# Mutating a nanobody against an Hpt domain-containing protein

The target is an Hpt domain-containing protein from unclassified Lachnospiraceae.

Target sequence: MDLQTKMRLERLGMDVPSTLARFLDNEKMLIKFLKKFEADDNMVKLTAAIKGGDVKTAFEAAHVLKGISANLSLGNLNTLISEQTELLRKEHLTQAGKMLPEVQEAYDEAKQIISILKV

Starting nanobody, numbered sequentially along the chain: EVQLVESGGGLVQAGESLRLSCAASGSISKEYTIGWYRQPPGKQREGVAAILEDTLTIYAESVKGRFAISKANAKNTVYLQMNSLRPEDTAVYYCKVFDKKVSYWGQGTQVTVSS

The two are predicted to dock like this:
Amino acid sequence: MDLQTKMRLERLGMDVPSTLARFLDNEKMLIKFLKKFEADDNMVKLTAAIKGGDVKTAFEAAHVLKGISANLSLGNLNTLISEQTELLRKEHLTQAGKMLPEVQEAYDEAKQIISILKV
Amino acid sequence: EVQLVESGGGLVQAGESLRLSCAASGSISKEYTIGWYRQPPGKQREGVAAILEDTLTIYAESVKGRFAISKANAKNTVYLQMNSLRPEDTAVYYCKVFDKKVSYWGQGTQVTVSS
Repeated sequence: MDLQTKMRLERLGMDVPSTLARFLDNEKMLIKFLKKFEADDNMVKLTAAIKGGDVKTAFEAAHVLKGISANLSLGNLNTLISEQTELLRKEHLTQAGKMLPEVQEAYDEAKQIISILKV
Repeated sequence: EVQLVESGGGLVQAGESLRLSCAASGSISKEYTIGWYRQPPGKQREGVAAILEDTLTIYAESVKGRFAISKANAKNTVYLQMNSLRPEDTAVYYCKVFDKKVSYWGQGTQVTVSS
């Protein structure tokens, strides 16, 4: 893995050596799975559900993002979405809503960096 | 410390199936990755399949659609179902656990596929 790609992934909160070890020590495989994240629509669903007061739908979207970010070692997003998921589990919708700007920023940064990775 | 024991290897004909088992013992955290690597004769060890903690399964392209990795309910045993075996699948197969940034390897089990 070249240094530029490693630094980009580290900006997302990824421990790159540990993540490669989990993906069979295969950089192309890791990038392939990161590229699948580009098709994610759970952030749109999460935002709409919180604004519409639908805590059940919001929790389901957050829980999916938590799982995706954990599997892909997107540490910055995973930390924020994990906290937001617990707030939604407890039906603390207002507190979860206050986190949306931070979660959106981490999500957008992940999408942006992943979009410029070459397979 | 983690100890790994592979079993289920053997000699089979092309087109047949084998099921490998890996039993892990010792102190393993809740957030570990377990998978299979193989070393063909005269070649470097290569990754075959893995399960990440959230049940994401990943496969090398050469085995995708033919091999399936699964966990037992106990989380300390993993299986590799190998279908439609080919002579190029001949290798020593190793189980690996990655836990807390440490890799633990089994001793390997031989799989030989004759034409």

Every structure and binding outcome here comes from prediction, and none has been measured.

## 1. L56->S

The binder's L56, in CDR2, rests against the target's F23, F33 and N71. The L56->S variant shows a large loss of predicted affinity and is dropped. No reliable bound structure emerges. Serine is small and polar, so it probably cannot cover the aromatic rings as leucine does.

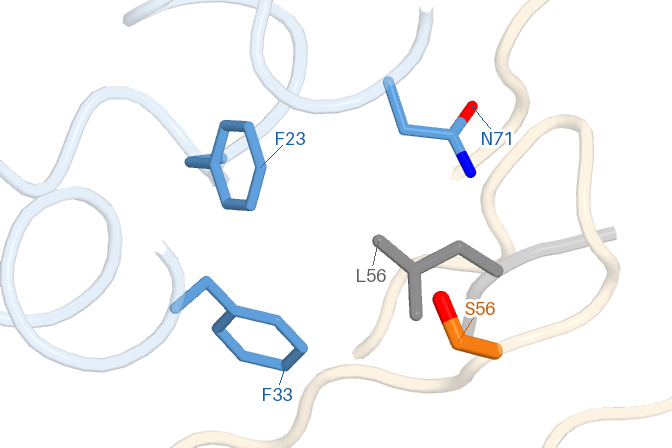
L56->S near the target's F23, F33 and N71, with the old side chain gray, the new one orange and target residues blue. Here and below, any dashes link polar atoms that lie close in one sampled model; some don't hold up in repeat predictions, and the text doesn't count them.

## 2. L52->F and L56->I

In CDR2, L52 touches the target's R22, F23 and N71, and L56 touches F23, F33 and N71. The pair is predicted to be unfavorable for binding and is set aside. F52 retains only R22, I56 merely grazes N71, and the binder's E61 loses its salt bridge to the target's K32. Lost aromatic coverage may be the cost, though neither mutation can be blamed alone.

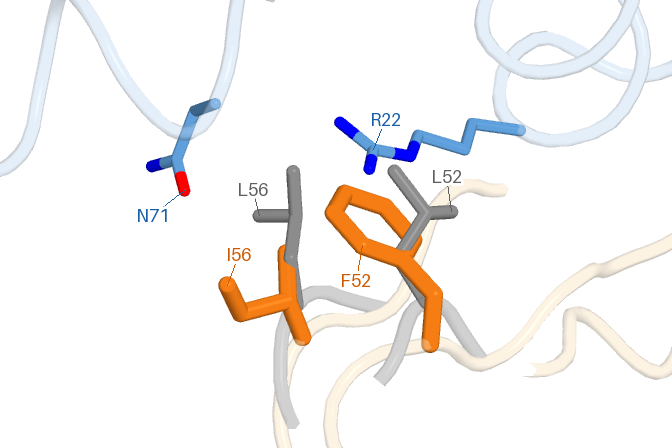
L52->F and L56->I near the target's R22 and N71, with the old binder superimposed on the new pose.

## 3. T33->W

The binder's T33, in CDR1, lies against the target's R22. The expected effect of T33->W on affinity is detrimental, so threonine stays. Tryptophan reaches A21 as well as R22, but the binder's F98 loses R22 and its K96 loses a hydrogen bond to the A21 backbone. The big ring seems to crowd its neighbors.

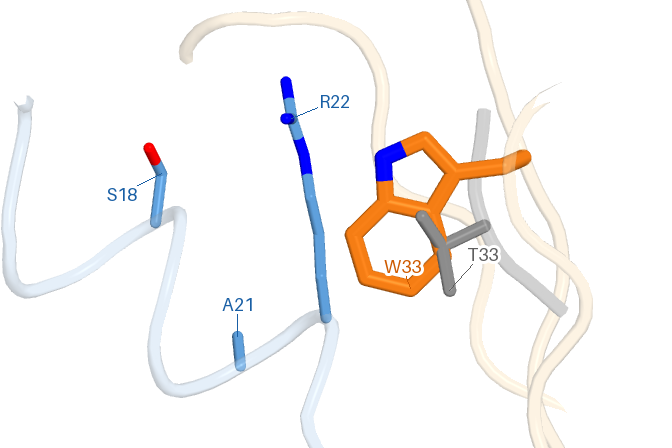
T33->W beside the target's S18, A21 and R22.

## 4. T33->R

This candidate puts arginine in place of the same threonine beside the target's R22. The binder ends up binding far worse in the prediction, and the mutation is discarded. R33 still touches R22 but brings positive charges together, and K96 again loses its bond to the target's A21. Repulsion probably adds to the problem of size.

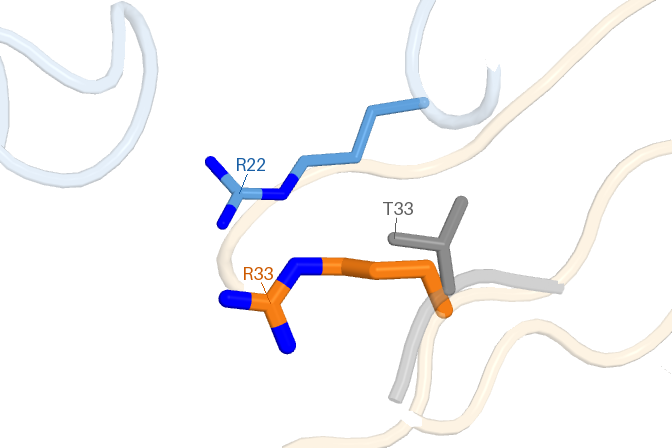
T33->R next to the target's R22.

## 5. D54->Y

The binder's D54, in CDR2, only brushes the target's G67 and N71. D54->Y brings a gain in predicted affinity and gives the best design so far. Y54 settles against G67 and A70, with a backbone hydrogen bond to N71. Glycine and alanine leave a shallow helix surface exposed, which likely suits a flat ring better than a short, charged side chain.

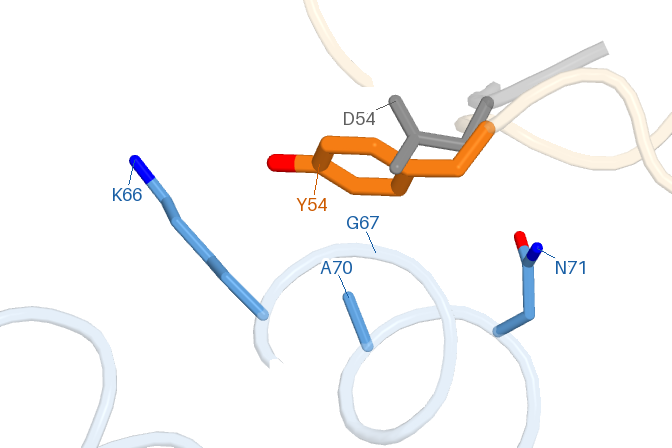
D54->Y with the target's K66, G67, A70 and N71.

## 6. L52->W

In the best design so far, L52 contacts the target's F23 and N71. Tryptophan here is modelled as strongly unfavorable for binding and is not kept. The complex cannot be placed with confidence, perhaps because the double ring is too large for the space.

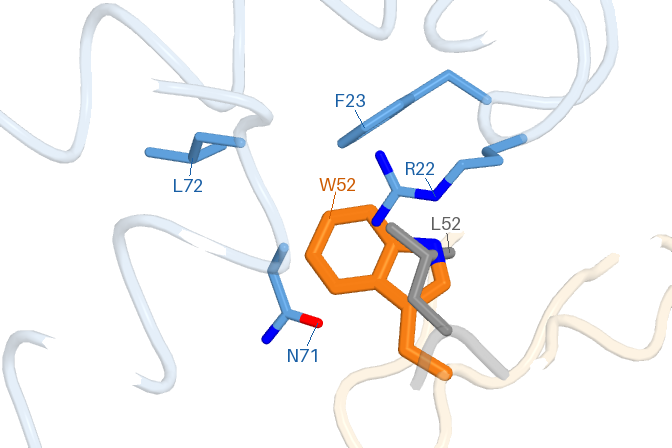
L52->W near the target's R22, F23, N71 and L72, with the variant superimposed on the earlier pose.

## 7. L52->F

Phenylalanine now replaces the leucine against the target's F23 and N71, this time alone. No real effect on affinity is expected, and leucine stays. F52 keeps those contacts and adds R22. The binder's Y37 switches its hydrogen bond from the target's D25 to the A21 backbone, while K96 loses A21 and F98 loses S18. A single ring apparently fits, with gains and losses cancelling.

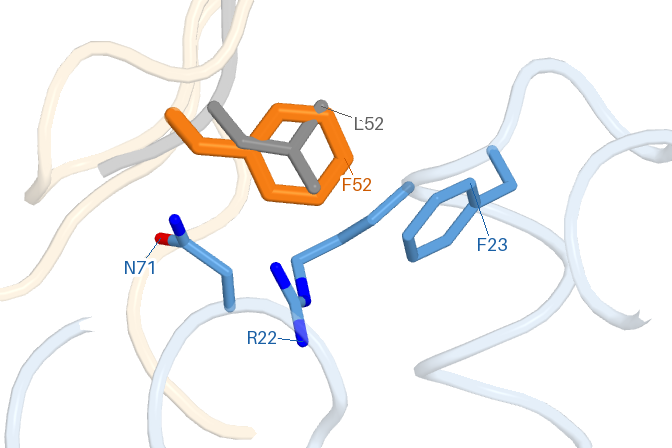
L52->F among the target's R22, F23 and N71.

## 8. I58->T

The binder's I58, in CDR2, nestles among the target's F23, L24, M29 and F33. With I58->T, the binder is predicted to bind far worse, so isoleucine remains. No dependable bound arrangement is found. Threonine is branched like isoleucine, but it is shorter and carries a hydroxyl, probably a poor match for such greasy surroundings.

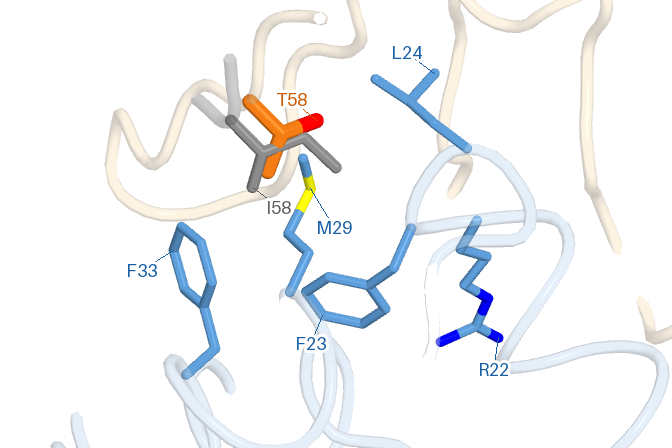
I58->T with the target's R22, F23, L24, M29 and F33.

## 9. V102->A

The binder's V102, in CDR3, has no lasting contact with the target. The V102->A variant loses predicted affinity and is left behind. Alanine makes no steady contact either, yet the binder's Y37, K96 and F98 lose their links to the target's D25, A21 and S18, respectively. Valine may help hold the loop in shape.

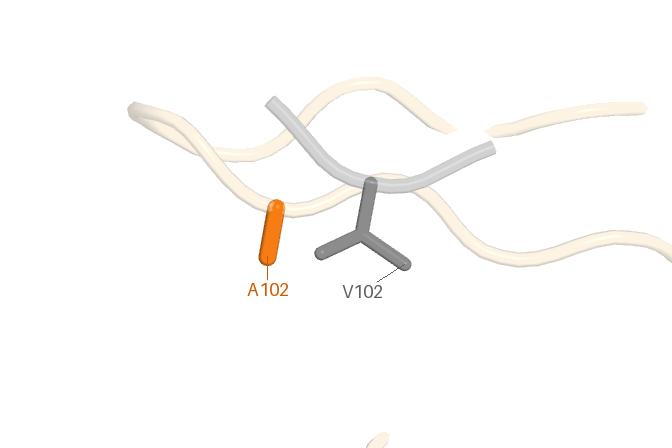
V102->A, with no target residue close enough to draw.

## 10. E53->F

The binder's E53, in CDR2, lies along the target's R22 and forms a salt bridge with it. E53->F is computed to favor binding and joins Y54 in the best design so far. F53 spans R22, A70 and N71, taking over from Y54 both the A70 contact and the backbone hydrogen bond to N71. Broad packing seems worth more here than an exposed charge pair, which must compete with water.

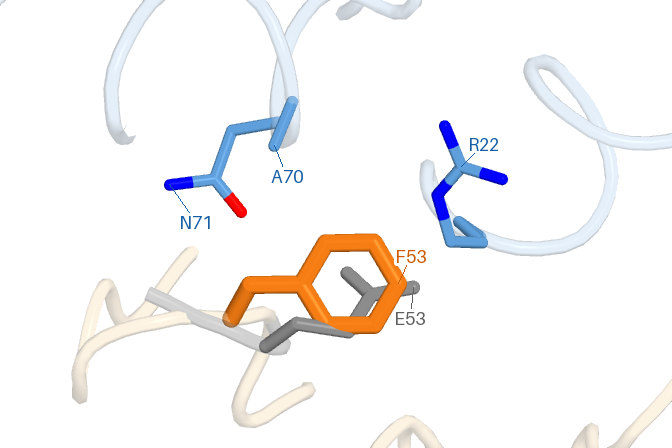
E53->F against the target's R22, A70 and N71.

## 11. Y59->A

The binder's Y59, in CDR2, only skims the target's M29. Y59->A has essentially no expected effect on affinity and is not adopted. Alanine skims M29 too, which suggests the ring contributes little to the interface.

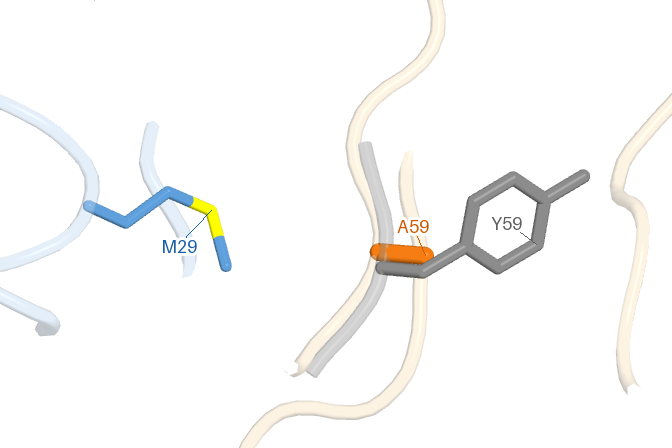
Y59->A near the target's M29.

## 12. A50->V and L52->A

In CDR2, A50 touches the target's L24, and L52 touches F23. With both mutations, the binder ends up binding far worse in the model, and neither is kept. The pose shifts: V50 stays on L24, A52 meets F33 instead, and the binder's T33 and F53 leave R22. Added bulk at 50, lost bulk at 52, or both could unseat the binder.

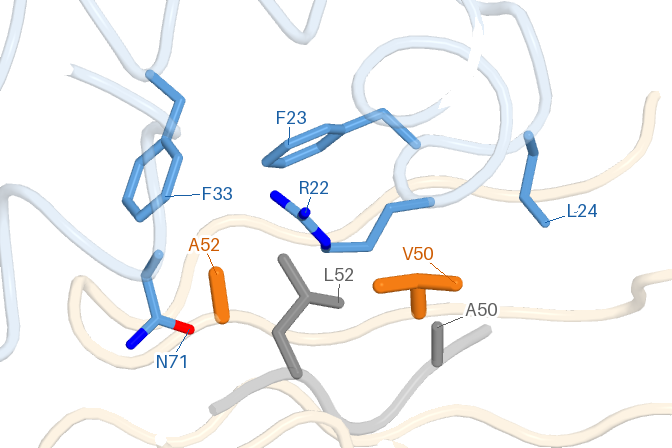
A50->V and L52->A with the target's R22, F23, L24, F33 and N71.

## 13. S103->P

The binder's S103, in CDR3, makes no persistent target contact. S103->P lowers predicted affinity, so serine stays. Proline also remains off the interface. The binder's L52 picks up the target's N71, but K96 loses its bond to A21 and F98 loses R22. Proline restricts the backbone and may bend the loop out of position.

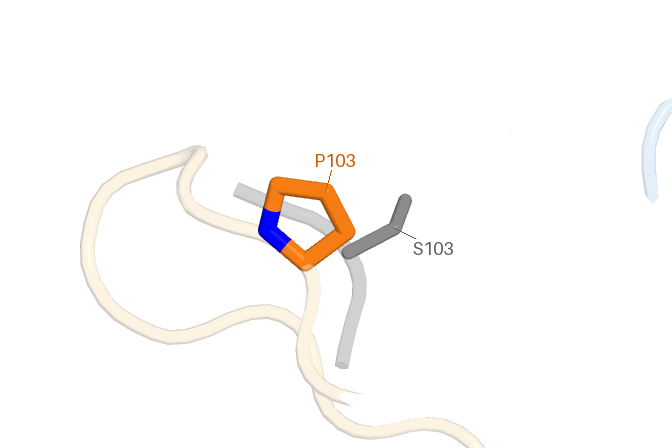
S103->P, with no target residue within drawing range.

## 14. L52->M and Y59->I

The binder's L52 sits on the target's F23, while Y59 is at the fringe of M29. The combination is predicted to be unfavorable for binding and is dropped. M52 reaches R22, F23 and N71, and I59 stays marginal. Y54 regains A70 and N71, but F53 loses R22 and A70, and Y37 loses its bond to the target's D25. Displacing F53 may be the cost, though the two mutations cannot be separated.

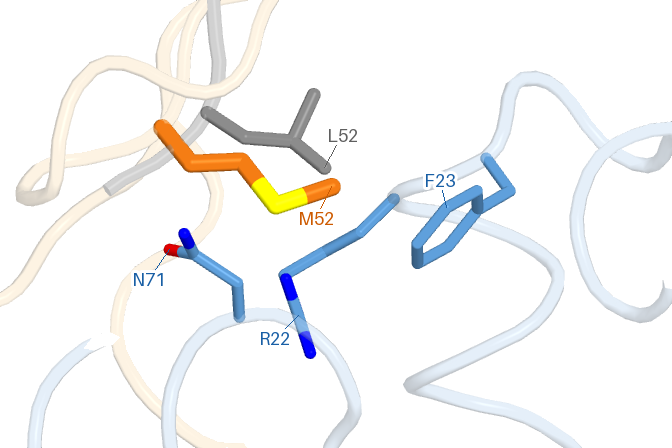
L52->M beside the target's R22, F23 and N71.

## 15. K96->R

The binder's K96, in CDR3, forms a hydrogen bond to the target's A21 backbone and a salt bridge with D25. The predicted effect of K96->R on affinity is severely detrimental, and lysine stays. Arginine keeps the salt bridge but loses the hydrogen bond. Candidate 7 lost that bond without a net penalty, so it may not be the whole explanation; arginine's broader tip may also fit poorly.

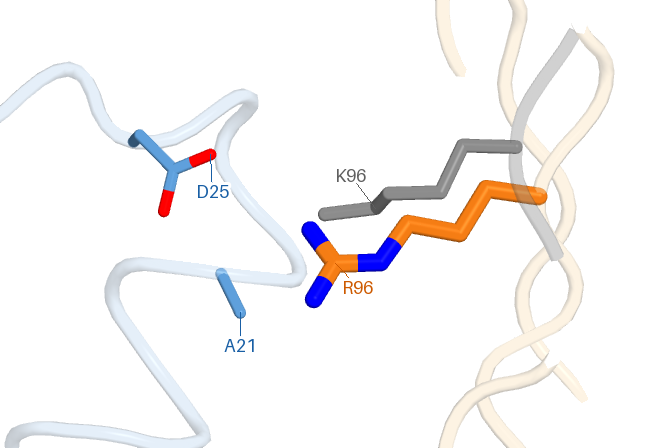
K96->R near the target's A21 and D25.

## 16. T55->N and Y59->A

In CDR2, T55 has no stable target contact and Y59 just brushes the target's M29. With this pair, the binder is predicted to bind better, and both mutations are kept. N55 makes no steady contact, and A59 still only brushes M29. Elsewhere, L52 gains the target's R22 and K96 loses its salt bridge to D25. Y59->A alone was neutral, which points to N55 or the combination, but the contacts do not clearly explain the gain.

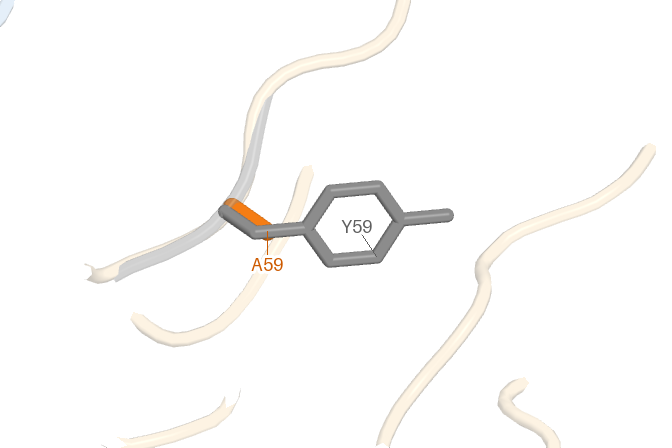
Y59->A, shown with no target residue near enough to include.

## What the predictions favor

Candidate 16 is the best design overall, carrying E53->F, D54->Y, T55->N and Y59->A. It is predicted to bind far better than the starting nanobody, with a confidently modelled interface.

Final sequence: EVQLVESGGGLVQAGESLRLSCAASGSISKEYTIGWYRQPPGKQREGVAAILFYNLTIAAESVKGRFAISKANAKNTVYLQMNSLRPEDTAVYYCKVFDKKVSYWGQGTQVTVSS

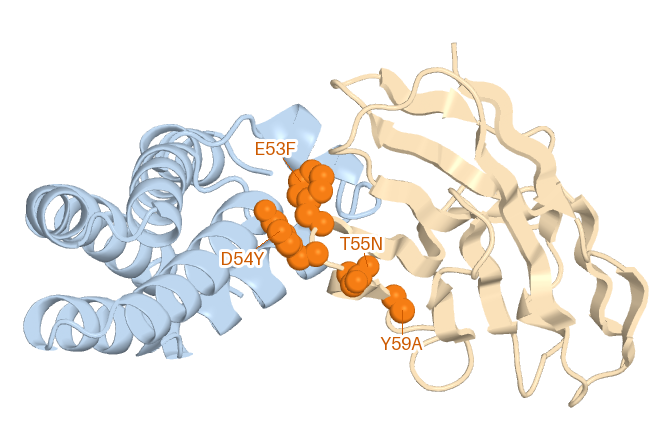
The final complex, with the target pale blue, the binder pale orange and the side chains that differ from the start as orange spheres.

The predictions favor hydrophobic side chains over the target's F23, L24, M29 and F33. Leucine at binder positions 52 and 56 and isoleucine at 58 serve well, while small polar replacements at 56 or 58 fare very badly. Position 52 tolerates phenylalanine but not tryptophan.

Along the target's R22, G67, A70 and N71, aromatic rings at binder positions 53 and 54 are favored over acids. Next to R22, position 33 does better with compact threonine than with a bulky or positive side chain.

At binder position 96, lysine is favored over arginine, and it bonds to the target's A21 backbone. The final model also retains the binder's Y37 against L24 and D25, F98 against S18, A21 and R22, and salt bridges from E61 to K32 and K101 to D15, although none of these binder residues is tested by mutation.

Away from the main contacts, the predictions accept alanine at binder position 59 and, alongside it, asparagine at 55. They disfavor alanine at 102 and proline at 103, where even residues with no steady target contact appear to support those that have one.